The binder covers a largely helical surface of Prp, the ribosomal processing cysteine protease from Ligilactobacillus. Alanine, valine, leucine and isoleucine side chains form a nonpolar patch there, bordered by polar residues, and the 65-residue minibinder lays its strands across it.

Target sequence: MIHAKFTKKGDLITAFEMYGHAGYADSGFDIVCAAVSVLAINTVNSLEQLVKIEPLVVEDPTEGGFLRLEVGTKDLDKPGVQILLAALELGISDLVKQAEYQKYISLD

Starting binder sequence: SRISYMVAVYEDGTTPRVEDYDEDDRLVGIAELYPDGRILIYQFDEDGNVISKYLLDNNRLYKLN

The two are predicted to dock like this:
Amino acid sequence: MIHAKFTKKGDLITAFEMYGHAGYADSGFDIVCAAVSVLAINTVNSLEQLVKIEPLVVEDPTEGGFLRLEVGTKDLDKPGVQILLAALELGISDLVKQAEYQKYISLD
Amino acid sequence: SRISYMVAVYEDGTTPRVEDYDEDDRLVGIAELYPDGRILIYQFDEDGNVISKYLLDNNRLYKLN
């Protein structure tokens, strides 16, 4: 199972992390993990290119993978940060609600 | 352990991409974001043939084959 987690300070999203594997694909490629990873990377790129901040990104591609995205306190109130992070949360939430895949991903 | 690399979205129009390899360095999967917001996902067999296609569109993941 893939675990996705959003860290919040009050109503503000400060971080996202994912770890684990879905076990969905027969060939060993985890399509749910790949989909979430691309969404998360696009969020990082959007923060860098559109909002002009440098979020902290930590990844460990070993066994099931690990990805953490974190926005520093001084950047949390910059225009666009919360909407981009909320869009990532919405995308993952919709995937978790999809009957075909909800066994393979959890929003903690 | 797996090695994945990514092509970041830049002003030149390139987009995020994830590639997954097995322990023999054979490509087993690709996921790529397109400028219209869709993600296309391919899985490959040991000979490099596409065996499955998936599409993430409007936050819903569809199997295409």
């Amino acid at each position: 199972m893939i675990h996705a987690k959003f860290t919040k300070k009050g109503d503000l999203i400060t971080a996202f992390e994912m770890y684990g594997h879905a076990g969905y694909a027969d060939s060993g490629f985890d399509i749910v993990c790949a989909a979430v990873s691309v969404l998360a990377i696009n969020t990082v790129n959007s923060l860098e290119q559109l909002v002009k901040i440098e979020p902290l990104v930590v990844e460990d591609p070993t066994e099931g993978g690990f990805l953490r995205l974190e926005v520093g306190t001084k950047d949390l109130d910059k225009p666009g940060v919360q909407i981009l992070l909320a869009a990532l949360e919405l995308g993952i939430s919709d995937l978790v609600k999809q009957a075909e895949y909800q066994k393979y991903i959890s929003l903690d | 352990s797996r090695i994945s690399y990514m092509v970041a979205v830049y002003e030149d129009g390139t987009t995020p991409r994830v590639e997954d390899y097995d322990e023999d360095d054979r490509l087993v999967g690709i996921a790529e974001l397109y400028p219209d917001g869709r993600i296309l996902i391919y899985q490959f067999d040991e000979d490099g043939n596409v065996i499955s296609k998936y599409l993430l569109d409007n936050n819903r993941l569809y199997k295409l084959n």

Every structure and outcome here is a computer prediction, with nothing measured in a laboratory. Each step edits the binder that is the running best, initially the starting design.

## Step 1: Positions 51 and 62

I51->E and Y62->E are predicted to be tolerated, leaving the running best unchanged. Binder position 51, on strand 5, has no steady target contact in either form, and position 62, on strand 6, only grazes target Y101. The pose shifts, but these peripheral sites apparently have room for charge.

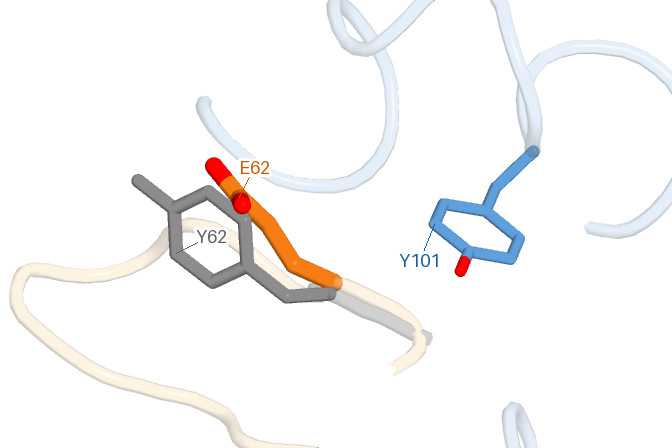
Y62->E beside target Y101, with the old side chain gray, the new one orange and target residues blue. In every panel, a dashed line is a polar contact in that particular model; the discussion ignores those that don't recur across predictions.

## Step 2: Positions 41 and 54

With I41->L and Y54->R, predicted affinity decreases sharply. Binder I41, on strand 4, originally rests against target F29, I31 and A35, while binder Y54, on strand 5, meets target Y24 and I31. The variant cannot be placed reliably. Charge beside this nonpolar patch, altered branching, or both could be responsible.

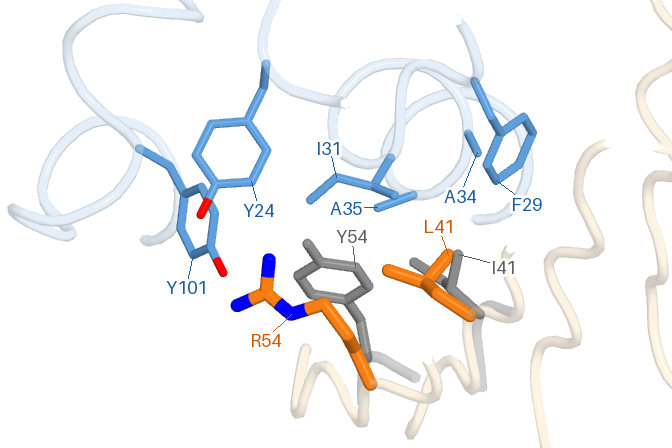
Y54->R and I41->L overlaid on the earlier pose, with target Y24, F29, I31 and A35.

## Step 3: Positions 6, 29 and 33

M6->F, G29->V and L33->W together are expected to hurt. Beforehand, binder M6 and G29 just brush target E59 and F29, respectively, and binder L33 sits against target N42. All three edits add bulk, so crowding is plausible, but there is no dependable pose to confirm it.

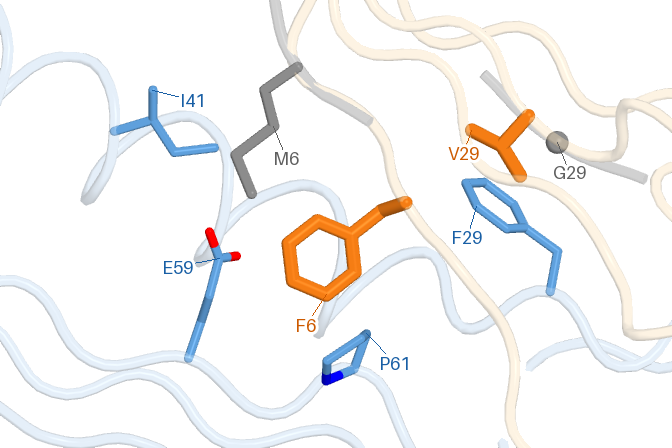
M6->F and G29->V overlaid on the earlier pose, with target F29, I41, E59 and P61.

## Step 4: Positions 15 and 29

The variant with T15->L and G29->I is predicted to bind much more tightly and becomes the running best. On strand 3, isoleucine reaches target D30 and I31, where glycine only skimmed target F29. Binder position 15 still lacks a steady partner.

The pose shifts: binder I3 gains target D30, while binder D20, I41 and Q43 lose contacts with target F29. Filling space beside the target helix probably helps, although neither edit is tested alone.

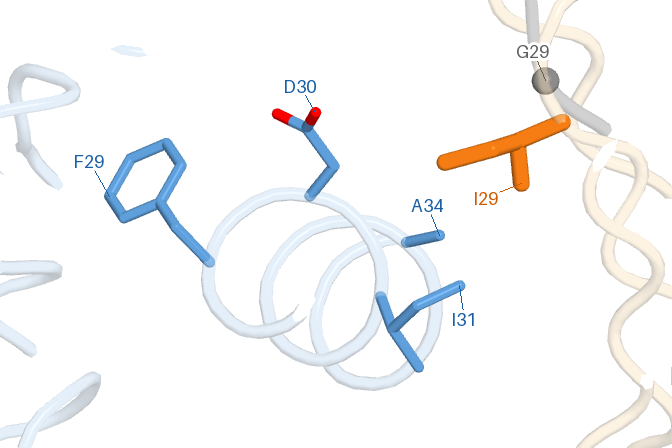
G29->I with target F29, D30, I31 and A34.

## Step 5: Position 16

P16->N increases predicted affinity and is carried forward. The strand 2 proline lies against target I41 and N42, whereas asparagine has no steady contact, so its own contacts do not explain the gain. Removing proline may let the strand settle differently: binder L15 now meets target I41, and the backbone of binder G13 hydrogen-bonds to target N45, though some packing elsewhere is lost.

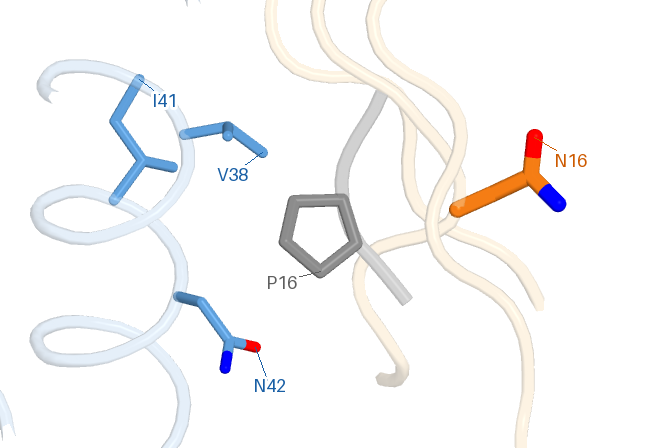
P16->N with target V38, I41 and N42.

## Step 6: Positions 20 and 61

D20->L with L61->Y is predicted to be severely damaging. In the running best, binder D20 hardly reaches target A34, but binder L61, on strand 6, leans on target Y101 and makes a backbone hydrogen bond to target Q98. No trustworthy pose emerges for the variant. Tyrosine may be too large for the leucine's place, though the other edit could contribute.

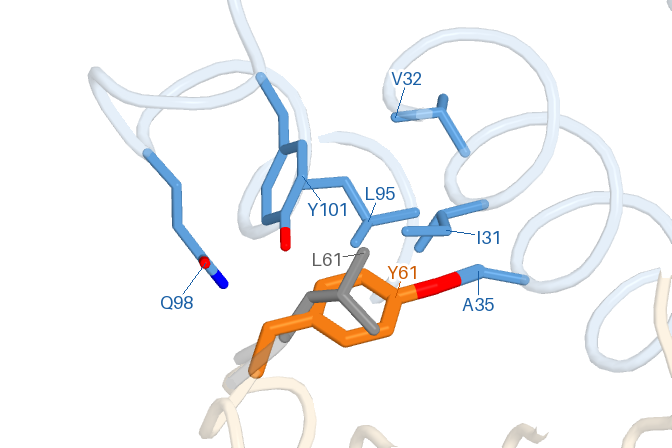
L61->Y among target I31, L95, Q98 and Y101.

## Step 7: Positions 3 and 54

After I3->K and Y54->V, the design is predicted to bind more weakly. Binder loop residue 3 gives up packing against target D30, instead touching target G64 and hydrogen-bonding to target S37. Binder V54 retains target I31, but binder I29 and Q43 lose it. Poorer coverage of that nonpolar side chain may outweigh the new contacts.

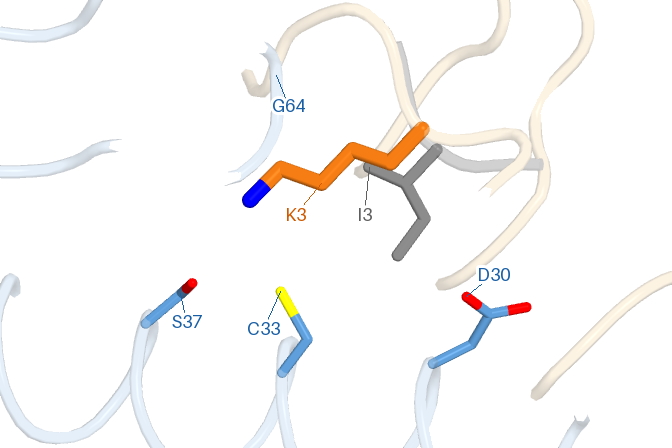
I3->K with target D30, C33, S37 and G64.

## Step 8: Positions 1, 56 and 60

S1->Q, L56->E and R60->K bring a large decrease in predicted affinity. Binder S1 hydrogen-bonds to target G23 and D30 and touches target F29; glutamine keeps none of this. Binder L56's packing against target L39 and binder R60's against target Q98 fade to glancing contacts. Glutamate seems poorly suited to nonpolar target A35, L39 and L95, but all three edits may carry a cost.

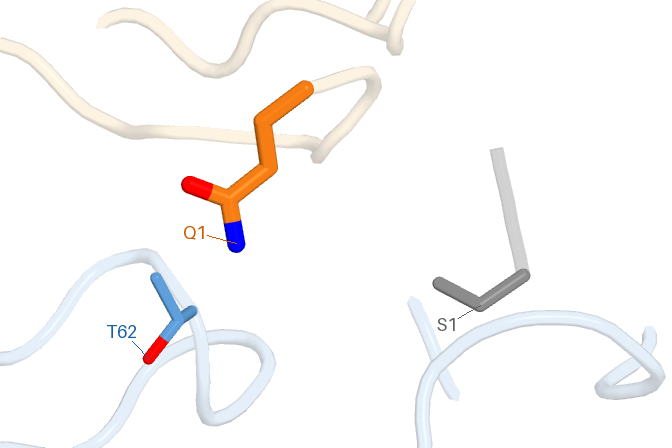
S1->Q near target T62, with the old binder overlaid on the new pose.

## Step 9: Positions 4, 15 and 56

S4->P, L15->E and L56->P are expected to hurt greatly. Binder S4 only brushes target P61, but the edits also remove two engaged leucines: binder L15 against target I41 and N42, and binder L56 against target L39. The new pose is uncertain. Proline lacks the backbone hydrogen used in strand pairing, so damage to the sheet may compound the lost packing.

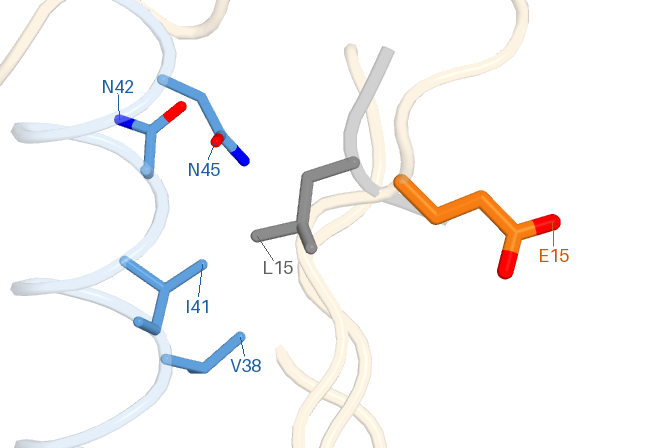
L15->E with target V38, I41, N42 and N45.

## Step 10: Positions 14 and 61

With T14->I and L61->Q, binding is predicted to be far weaker. Binder T14 has only marginal contact with target N45, whereas binder L61 engages target Q98 and Y101. A polar amide may be a poor substitute for that leucine, although the paired edits and lack of a reliable pose leave this unresolved.

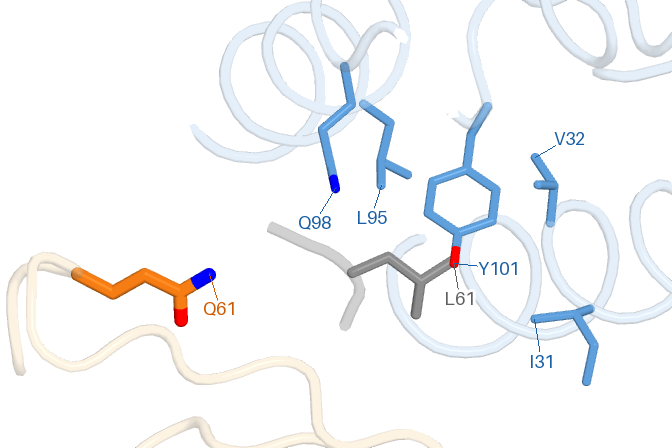
L61->Q overlaid on the earlier pose, with target I31, V32, L95, Q98 and Y101.

## Step 11: Positions 8, 20 and 62

A8->P, D20->F and Y62->T are predicted to be advantageous, and all enter the running best. On strand 1, proline settles against target I41, which alanine scarcely reached. On strand 2, phenylalanine covers target A34 and S37, replacing a charged side chain with little contact. Binder position 62 still just grazes target Y101.

Binder Q43 also gains a hydrogen bond to the backbone of target S27, while binder G13 loses its bond to target N45. Broader nonpolar coverage of the helix is a likely explanation, with no single edit isolated.

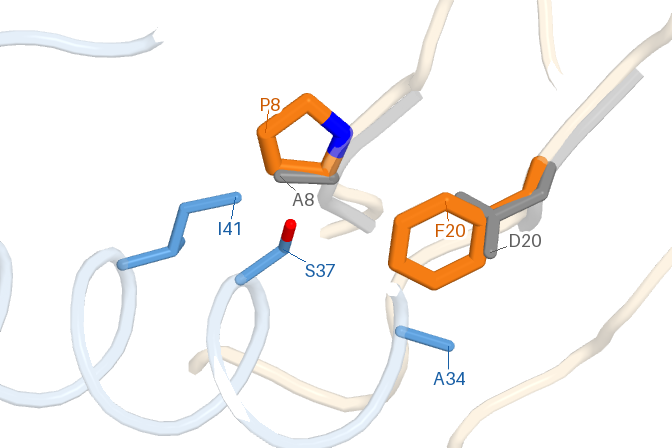
D20->F and A8->P with target A34, S37 and I41.

## Step 12: Positions 4, 43 and 61

S4->Y, Q43->L and L61->I leave predicted affinity about level and are not kept. Binder Y4 gains packing against target P61, while binder L43 cannot make glutamine's hydrogen bond to target S27. Binder I61 nestles among target I31, A35, L95 and Y101, retaining the backbone bond to target Q98 but not to Y101. Isoleucine appears to suit this site, though gains and losses may cancel.

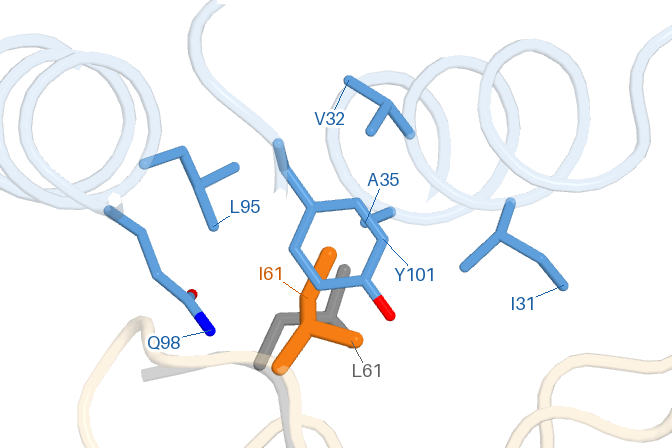
L61->I among target I31, A35, L95, Q98 and Y101.

## Step 13: Positions 1 and 61

S1->V and L61->T are predicted to be highly damaging. Valine loses the serine's hydrogen bonds to target Y24 and D30, and binder R2 and I3 also release target D30. Threonine hydrogen-bonds to target Q98 and Y101 but gives up packing against target L95. Both a loosened N-terminus and a less well filled nonpolar site could account for the decline.

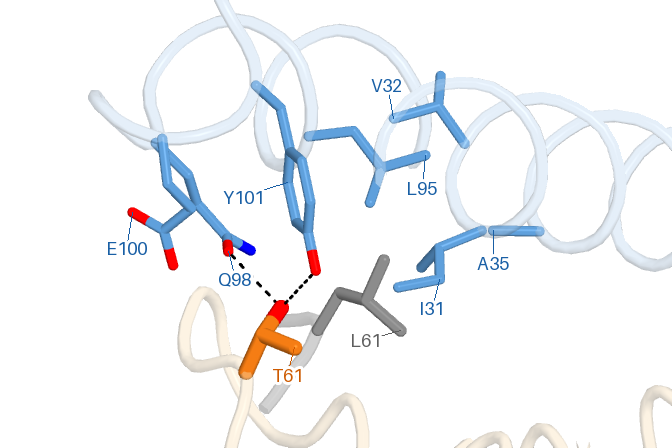
L61->T among target I31, L95, Q98 and Y101.

## Step 14: Position 62

T62->S is predicted to be tolerated, and the running best keeps threonine. Either side chain makes only faint contact with target Y101, so threonine's extra methyl group seems to add little.

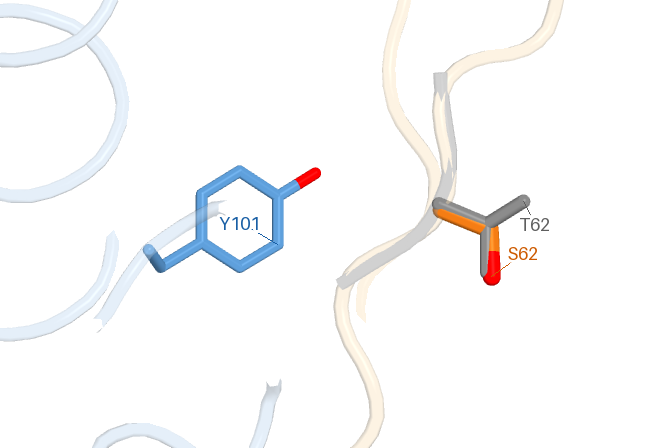
T62->S beside target Y101.

## Step 15: Position 29

I29->V makes little difference to predicted affinity and is not adopted. Valine keeps contact with target A34 but loses target D30 and I31, while binder Y54 picks up target Y101. The smaller branched residue appears sufficient here. This suggests that the decline in step 3 reflects the accompanying edits or the earlier design's context.

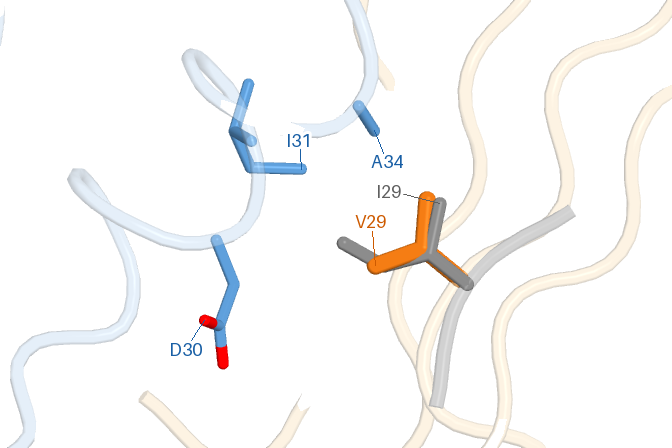
I29->V with target D30, I31 and A34.

## Step 16: Position 2

R2->P is expected neither to help nor to hurt, so arginine stays. Proline loses this loop position's backbone hydrogen bond to target D30, and binder Q43 loses its bond to target S27. Neither bond appears essential.

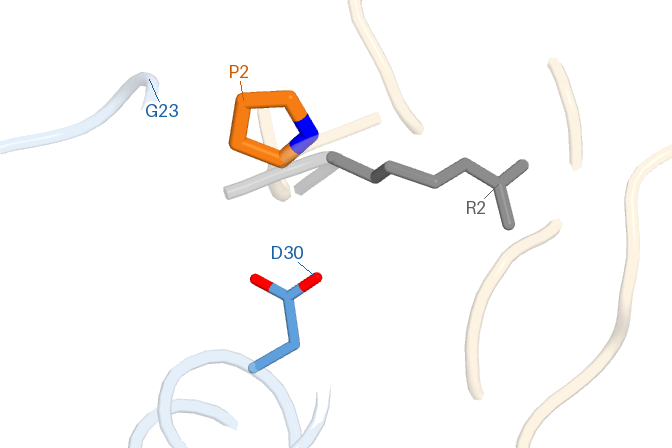
R2->P with target G23 and D30.

## The overall best design

The step 11 design ranks best, with predicted affinity far above the start. It carries A8->P, T15->L, P16->N, D20->F, G29->I and Y62->T.

Final binder sequence: SRISYMVPVYEDGTLNRVEFYDEDDRLVIIAELYPDGRILIYQFDEDGNVISKYLLDNNRLTKLN

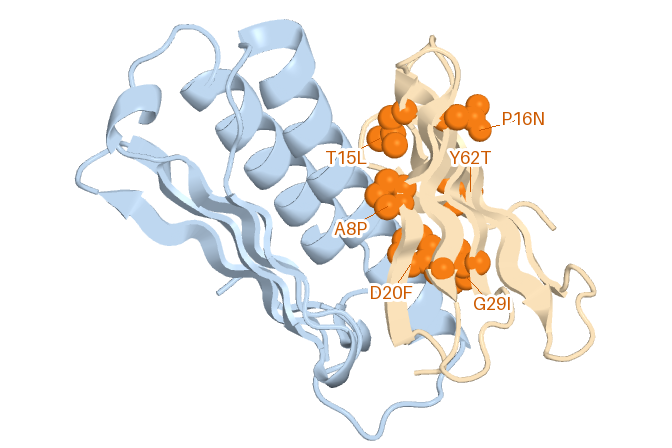
The whole final complex, with the target pale blue, the binder pale orange and side chains that differ from the start as orange spheres.

The predictions favor a broad nonpolar sheet face against the target helix. Binder F20 and a branched residue at 29, isoleucine or valine, cover target A34. Binder M6, P8, L15 and V18 surround target I41, while binder A31, L33 and I39 meet target V38. Binder I41, Y54 and L56 extend the coverage over target I31, A35 and L39. At binder position 16, asparagine is favored over proline despite making less contact.

At the edges, the favored design has binder S1 and I3 against target D30, binder N59 hydrogen-bonded to target D94, and leucine at binder position 61 against target L95 and Y101, where isoleucine is also tolerated. Binder position 62 accepts varied side chains.

The predictions disfavor variants with charge at binder positions 3, 15, 54 or 56, proline at 4 and 56, glutamine or valine at 1, or tyrosine, glutamine or threonine at 61. Each of these cautions comes from combined edits, so the cost of any one alone remains uncertain.